# Mutating a minibinder against FlgD, position by position

The target was FlgD, the flagellar basal-body rod modification protein, from Planctomycetota. The site was a largely helical surface mixing hydrophobic side chains with polar and acidic ones, and the binder was an 82-residue miniprotein with three helices.

Target sequence: MSTTTSSATSASSLQMDYMTLLVAQLQNQNPLEPMDNDQMAMQLAQYSQLQQLEGMNNSFSSVLDATQKSYASSLIGKTVSYYATQADGSSGAAEGVVKEVGTNSDGKVILNVNDIALSLDDIVTIK

Starting binder: SGMSYRELKRLQEEVKARLLRELQEELARNRAEAEERLKNAKDTGETKAAIFRGFDENDERRQARYYRMFLSAVQRLLPAAM

The predicted pose of the binder on its target:
Amino acid sequence: MSTTTSSATSASSLQMDYMTLLVAQLQNQNPLEPMDNDQMAMQLAQYSQLQQLEGMNNSFSSVLDATQKSYASSLIGKTVSYYATQADGSSGAAEGVVKEVGTNSDGKVILNVNDIALSLDDIVTIK
Amino acid sequence: SGMSYRELKRLQEEVKARLLRELQEELARNRAEAEERLKNAKDTGETKAAIFRGFDENDERRQARYYRMFLSAVQRLLPAAM
């Protein structure tokens, strides 16, 4: 089953940082003073800049995802070690060759090792 | 490759944090420049229409600066992808 929650491989966490930036820029207006027409025009112009940044943020998030997938793909054919739950309930070291790489329904990178789905966080050593 | 996944995660977070800081600083600079042009418009003869049109129409230079910031961030990630 799932071994850990959330990791750096989640694309949604990267996109939320840029939504936070956009909201913060809009909220840094002086809300306690009435806006004149010049201030309103400035806010509208700055909003256009924030919308253009959204596209670049989406592209950057895709690059971060691709970097995670590329790292995982570089492990294909290599022997990795990981800790596994043994039949007696204890944690013990195991090794296996990475057969393939894929993603789960959340977009998280998954490695097939010994017919077990591992996340990148499960890997201890790489040979 | 000798980079661990933990090192990759650290690199990605460092690159992301730096990029966000640089973008916030650039947005603040762009606003401050436009505010200064508005303040000085009577002395320079620049109309408000020119200031706001130039602000929008000069987006190409600002977009090039943003693009270079993103490209630099991507380039800092490239060794980790190998």

All structures and binding outcomes here came from computer modelling, and none was measured. Mutations always refer to the binder, and each mutant was compared with the parent sequence, meaning the best design up to that point.

## 1. E33D

According to the model, E33D likely had no effect on binding, so the parent stayed. Neither glutamate nor the shorter aspartate at this helix 1 position made a lasting contact with FlgD.

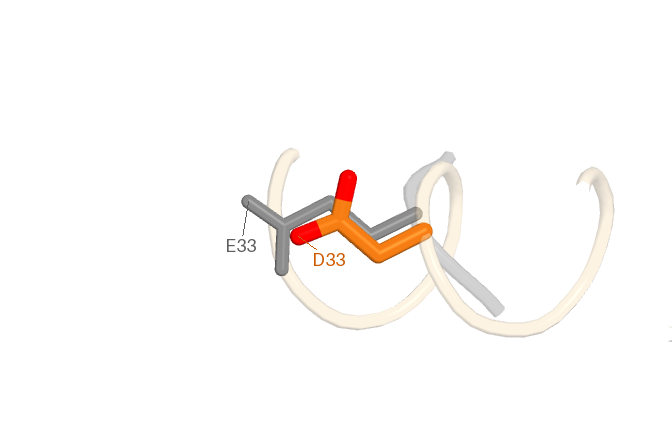
E33D, with no target residue near enough to draw; close-ups show old side chains in gray, new ones in orange and target residues in blue. These views use one predicted model apiece and draw its polar contacts as dashes; some don't hold up in repeat predictions, and the text doesn't count them.

## 2. L23Y+F55W+Y66L

L23Y+F55W+Y66L was predicted to lower affinity and was dropped. The binder moved, and its position 23 traded target Tyr18 for Met56 while keeping Leu53. Trp55 still met target Ala45. Leu66, lacking tyrosine's hydroxyl, lost the hydrogen bond to target Gln49 and lay against Gln52 instead of Leu53 and Met56. Binder Asn30 and Arg31 each lost a hydrogen bond too, so no single cause stood out.

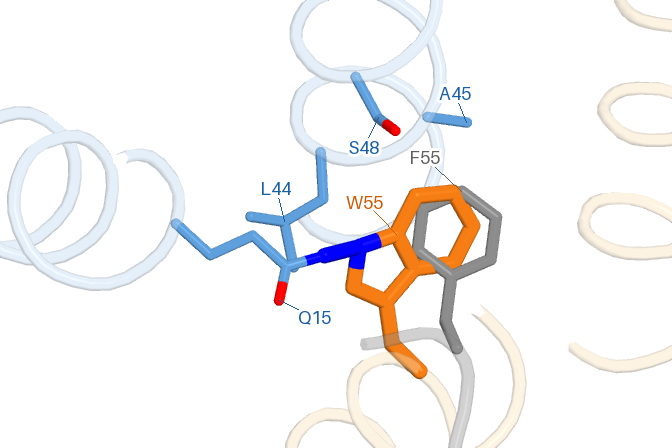
F55W near target Leu44, Ala45 and Ser48, with the old binder laid onto the new pose.

## 3. F52Y+F55L+Q63S

F52Y+F55L+Q63S made predicted binding no different, and the parent was kept. Tyr52 in helix 2 retained target Ala41 and Met42 and added a hydrogen bond to Asp38. Leu55 reached target Met42 and Gln46 as well as Ala45, while position 63 remained marginal. Losses at binder Arg31 and Ala34 may have offset the gains.

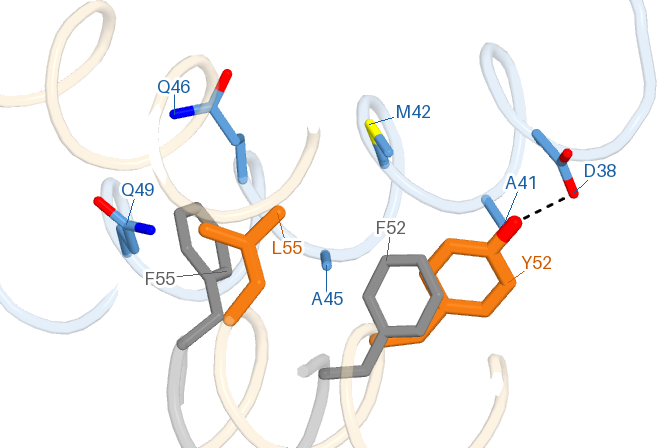
F52Y and F55L among target Asp38, Ala41, Met42, Ala45, Gln46 and Gln49.

## 4. L19I+F70M+A80S

With L19I+F70M+A80S, predicted binding fell sharply and no reliable complex emerged, so it was discarded. Binder Leu19 and Phe70 had both rested against target Phe60, with Phe70 also reaching Tyr18, Met56 and Asn57. Binder Ala80 had only grazed target Thr67. Reshaping the hydrophobic cluster was a plausible cause, though no mutation was isolated.

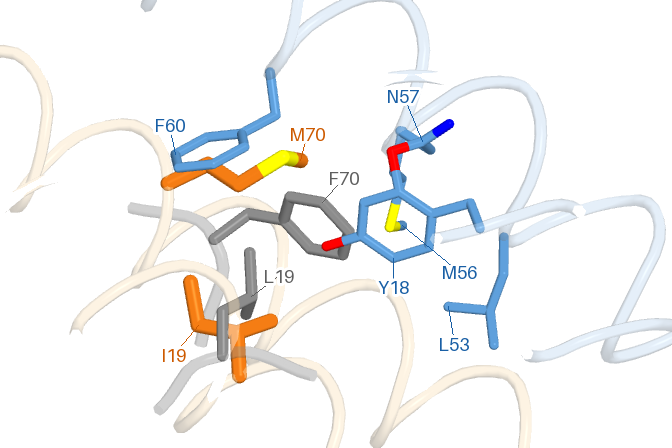
L19I and F70M overlaid on the parent's pose, near target Tyr18, Met56, Asn57 and Phe60.

## 5. V15A

For V15A, expected binding was weaker than the parent's, and it was rejected. Both side chains only brushed target Phe60, so direct contacts explained little. Valine may have supported neighboring residues in helix 1.

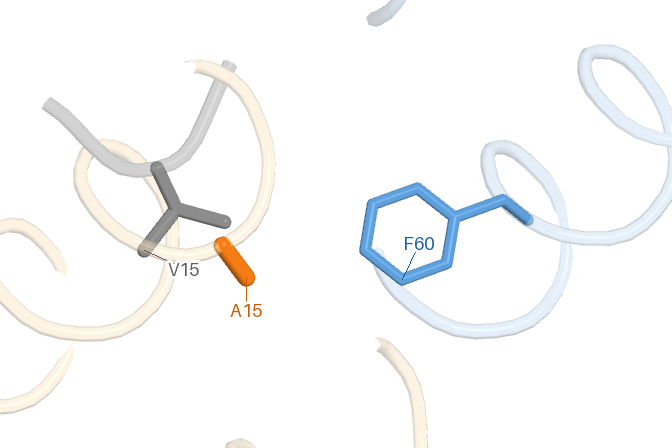
V15A beside target Phe60.

## 6. F52E+D59Q+F70I

The model suggested that F52E+D59Q+F70I greatly diminished binding, and it could not place this mutant reliably. The parent stayed. Glu52 put a charge where a ring had covered target Ala41 and Met42, and Ile70 removed the ring beside target Phe60. Binder Asp59 had hardly reached target Gln52. Either aromatic loss could have been responsible.

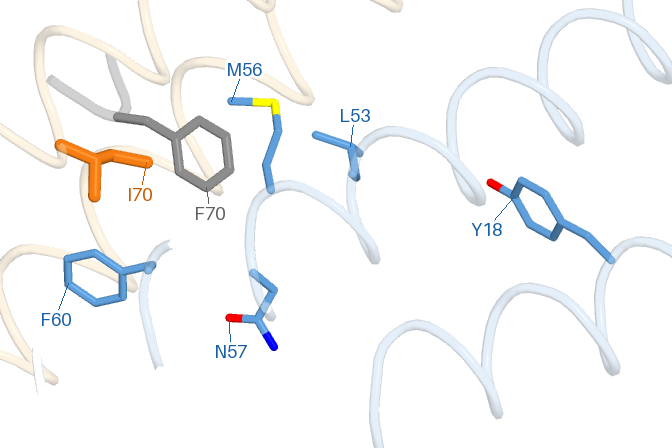
F70I with target Tyr18, Leu53, Met56, Asn57 and Phe60.

## 7. L27M

L27M came out as affinity-preserving in the prediction and was not adopted. Methionine kept the backbone hydrogen bond to target Gln46 and the contact with Leu50, exchanging Gln49 for Leu22 and Leu26. Either hydrophobic side chain seemed to suit this spot.

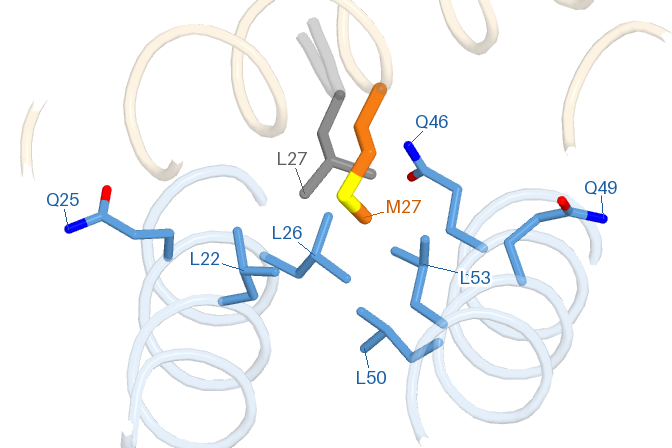
L27M among target Leu22, Leu26, Gln46, Gln49 and Leu50.

## 8. Q12K

Q12K made predicted binding much weaker, left no trustworthy pose and was discarded. Binder Gln12 had hydrogen-bonded to target Gln68 and the backbone of Leu64, and lay against both. Lysine is longer, charged and unable to accept a side-chain hydrogen bond, so it probably fitted poorly beside that leucine.

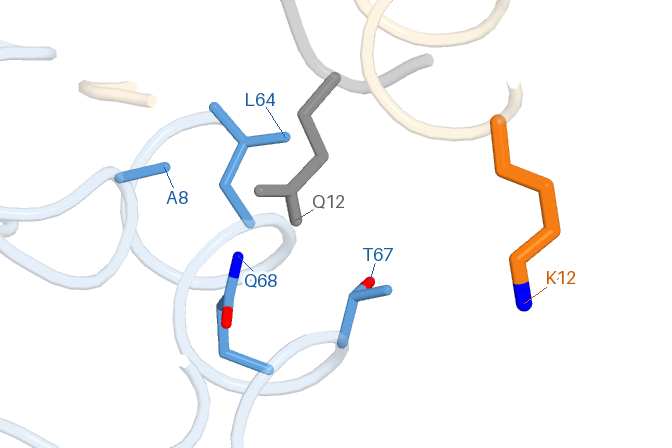
Q12K overlaid on the parent's pose, near target Leu64, Thr67 and Gln68.

## 9. L77M

With L77M, modelled binding went down, so leucine stayed. Both residues, in helix 3, touched target Phe60 and Leu64. The contacts did not explain the drop, although ordering a flexible methionine can carry a cost.

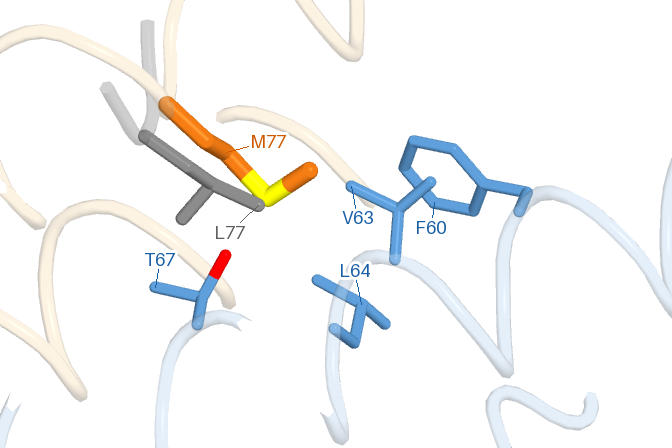
L77M near target Phe60, Val63, Leu64 and Thr67.

## 10. Q24A+A80E+M82L

For Q24A+A80E+M82L, expected binding was stronger than the parent's, and it became the new parent sequence. Binder Gln24 had only skimmed target Gln25, but Ala24 sat against Leu53. Leu82 met target Tyr71 and Ser74, where methionine had found no regular partner. Glu80 lost alanine's faint contact with target Thr67.

The binder also settled differently. Its Lys16 now hydrogen-bonded to target Asn57 and Ser61 and lay along Phe60, while its Gln12 gave up both hydrogen bonds. The new hydrophobic contacts and the repositioning may both have helped, but no one mutation could take the credit.

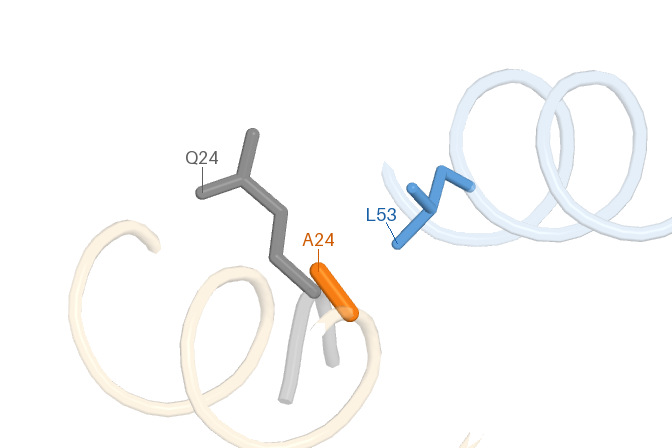
Q24A beside target Leu53, with the old binder laid onto the new pose.

## 11. R31V+K48E+A81E

By the model's account, R31V+K48E+A81E severely weakened binding, with no dependable complex, and it was dropped. Binder Arg31 had touched target Met42 and Gln46, and binder Ala81 had touched Tyr71. Binder Lys48 had formed a salt bridge with target Asp38, so glutamate could have turned attraction into repulsion, though the other mutations may have contributed.

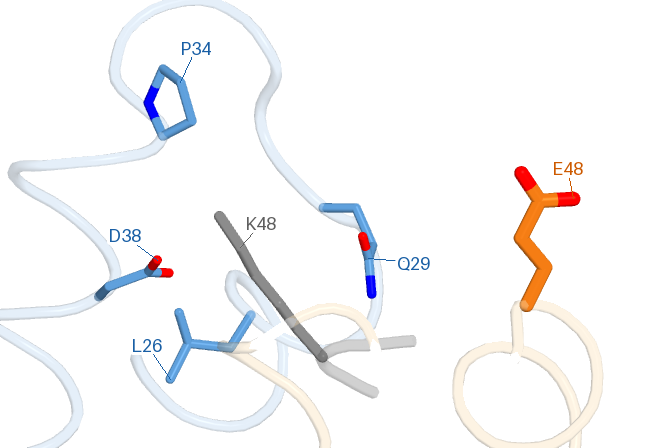
K48E overlaid on the parent's pose, near target Gln29, Pro34 and Asp38.

## 12. K16A

K16A was predicted to be strongly affinity-lowering, gave no credible pose and was rejected. Alanine could neither hydrogen-bond to target Asn57 and Ser61 nor match lysine's reach along Phe60. This single mutation suggested that binder Lys16 anchored the new arrangement.

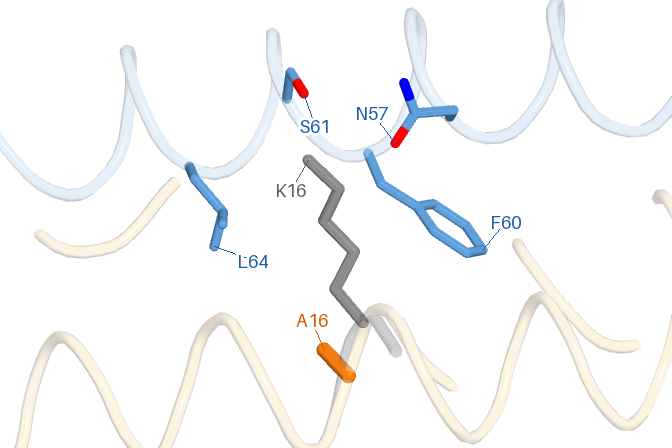
K16A overlaid on the parent's pose, near target Asn57, Phe60 and Ser61.

## 13. K48S

K48S made modelled binding far weaker, so lysine stayed. Serine still hydrogen-bonded to target Asp38, but the salt bridge was gone. The binder moved, its Lys16 losing both hydrogen bonds as its Gln12 regained the earlier pair. A short, neutral side chain apparently could not replace the long, charged one.

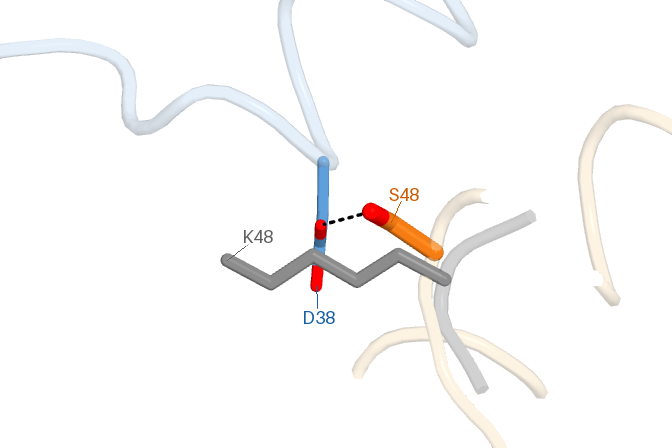
K48S beside target Asp38, with the old binder laid onto the new pose.

## 14. M3L+L38N+L71I

With M3L+L38N+L71I, predicted binding dropped steeply and no convincing complex formed, so the parent was kept. Binder Met3 and Leu71 had been only fringe neighbors of target Tyr71 and Val63, respectively. Binder Leu38 had rested against target Met42, making polar asparagine a likely but unproven culprit.

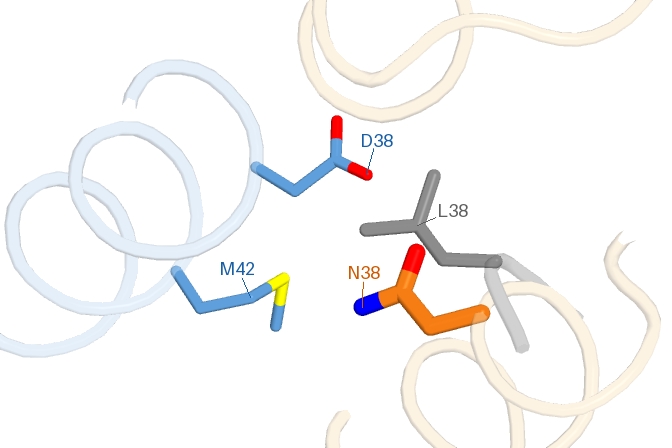
L38N overlaid on the parent's pose, near target Asp38 and Met42.

## 15. K48T

For K48T, expected binding was much weaker than the parent's, with no reliable placement, and it was discarded. Like serine, threonine could not form a salt bridge with target Asp38, strengthening the case for a positive charge here.

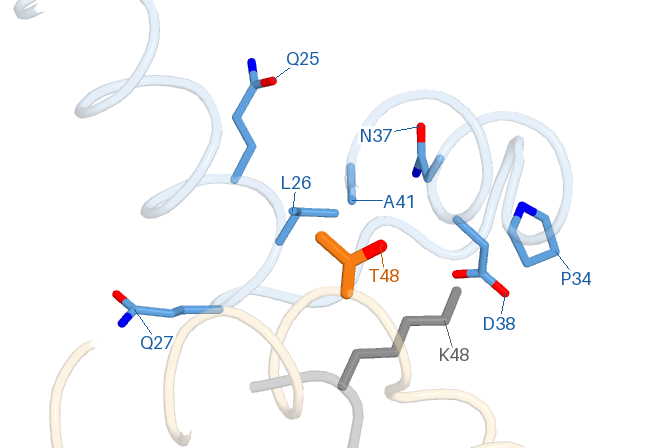
K48T overlaid on the parent's pose, near target Pro34, Asn37, Asp38 and Ala41.

## 16. R68A

The model indicated that R68A likely enhanced binding, and it was carried into the parent sequence. Neither residue at this helix 3 position contacted FlgD consistently. Binder Ala81 gained a backbone hydrogen bond to target Tyr71, but the effect was indirect and its cause unclear. Alanine's preference for helices was one possibility.

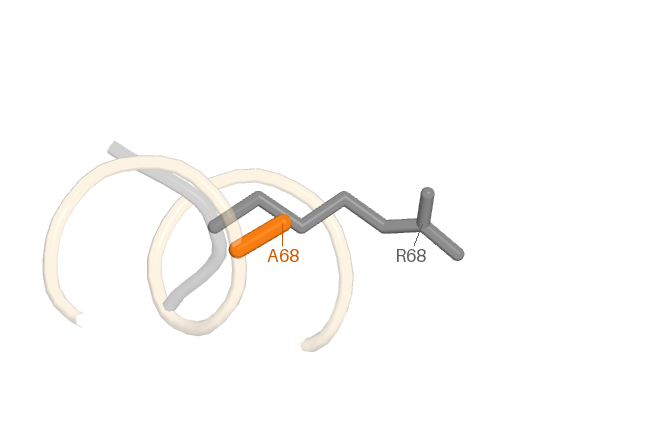
R68A, with no target residue near enough to draw.

## 17. S1Y+A24Y+V74R

S1Y+A24Y+V74R was predicted to lower affinity drastically, yielded no believable pose and was dropped. Binder Ser1 had merely grazed target Ile126. Tyr24 added bulk where alanine had fitted against target Leu53, and Arg74 put a charge where valine had met target Leu64. Either could have disrupted the fit.

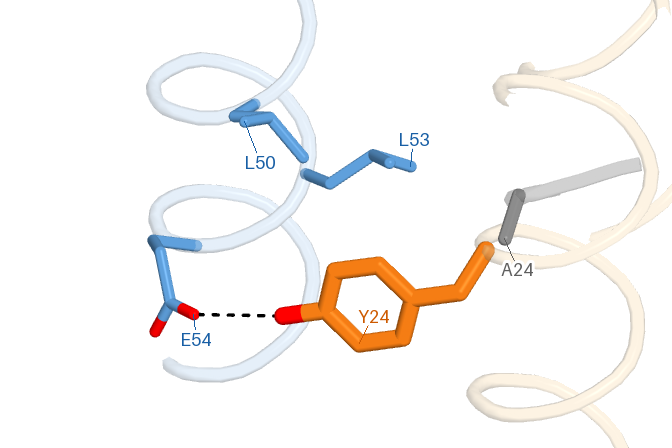
A24Y near target Leu50, Leu53 and Glu54.

## 18. L23V

L23V made computed binding much weaker and was rejected. Binder Leu23 had spanned target Leu53 and Met56, whereas valine reached only Leu53. Binder Ala81 also lost its backbone hydrogen bond. Valine's shorter reach and lower helix preference probably suited this position poorly.

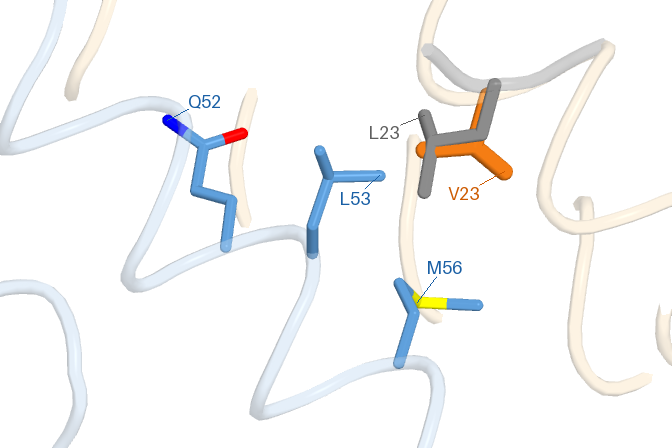
L23V near target Gln52, Leu53 and Met56.

## 19. Q63L

With Q63L, predicted binding stayed put, as did the parent. Leucine kept the contact with target Met56 and added Gln52, while binder Ala81 lost its backbone hydrogen bond. Since serine had also been tolerated here in mutant 3, this position seemed permissive.

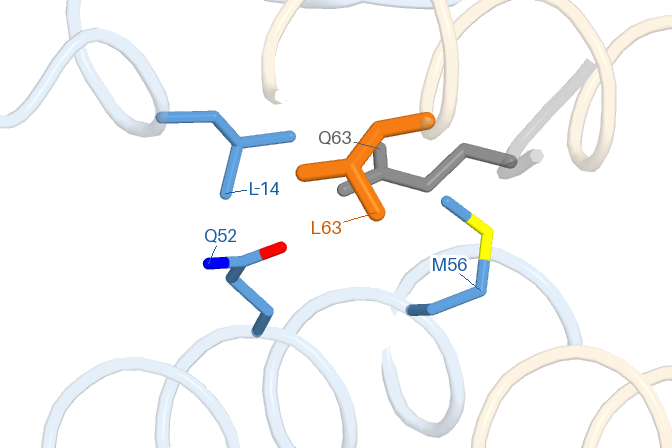
Q63L near target Leu14, Gln52 and Met56.

## What FlgD wants from a binder

The best design was mutant 16, carrying Q24A+R68A+A80E+M82L, and it was predicted to bind far better than the start.

Final binder: SGMSYRELKRLQEEVKARLLRELAEELARNRAEAEERLKNAKDTGETKAAIFRGFDENDERRQARYYAMFLSAVQRLLPEAL

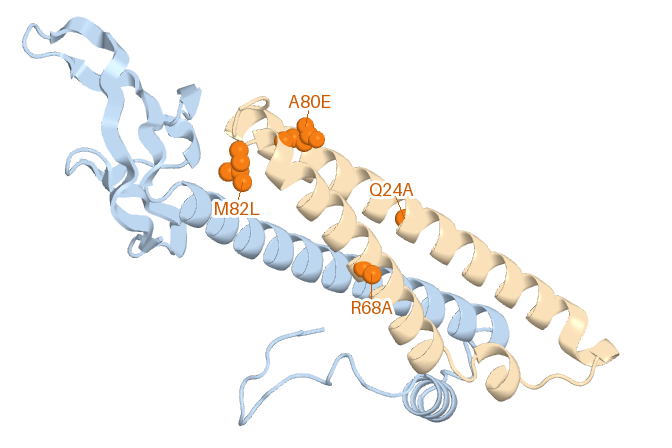
The final complex, with the target pale blue, the binder pale orange and side chains that differ from the start as orange spheres.

The predictions favored a hydrophobic face along target Leu53, Met56, Phe60 and Leu64, supplied by binder Leu19, Leu20, Leu23, Ala24, Phe70 and Val74. Of these, leucine at 23 had the most direct support. At one end, binder Leu38 and Phe52 covered target Met42. At the other, binder Tyr5, Leu8, Leu78 and Leu82 gathered around target Tyr71, and binder Lys9 paired with target Asp121.

They also favored lysine at binder position 16, reaching target Asn57 and Ser61, and at 48, facing target Asp38. Alanine beat arginine at 68, away from the interface, while positions 27, 33 and 63 tolerated the changes tried.

The mutations to avoid, by these predictions, were shortening either of those lysines or Leu23 and, in the starting design, Q12K, V15A and L77M. Replacing Phe70 or putting bulk or polarity into close hydrophobic contacts also looked risky, though that evidence came only from combined mutations.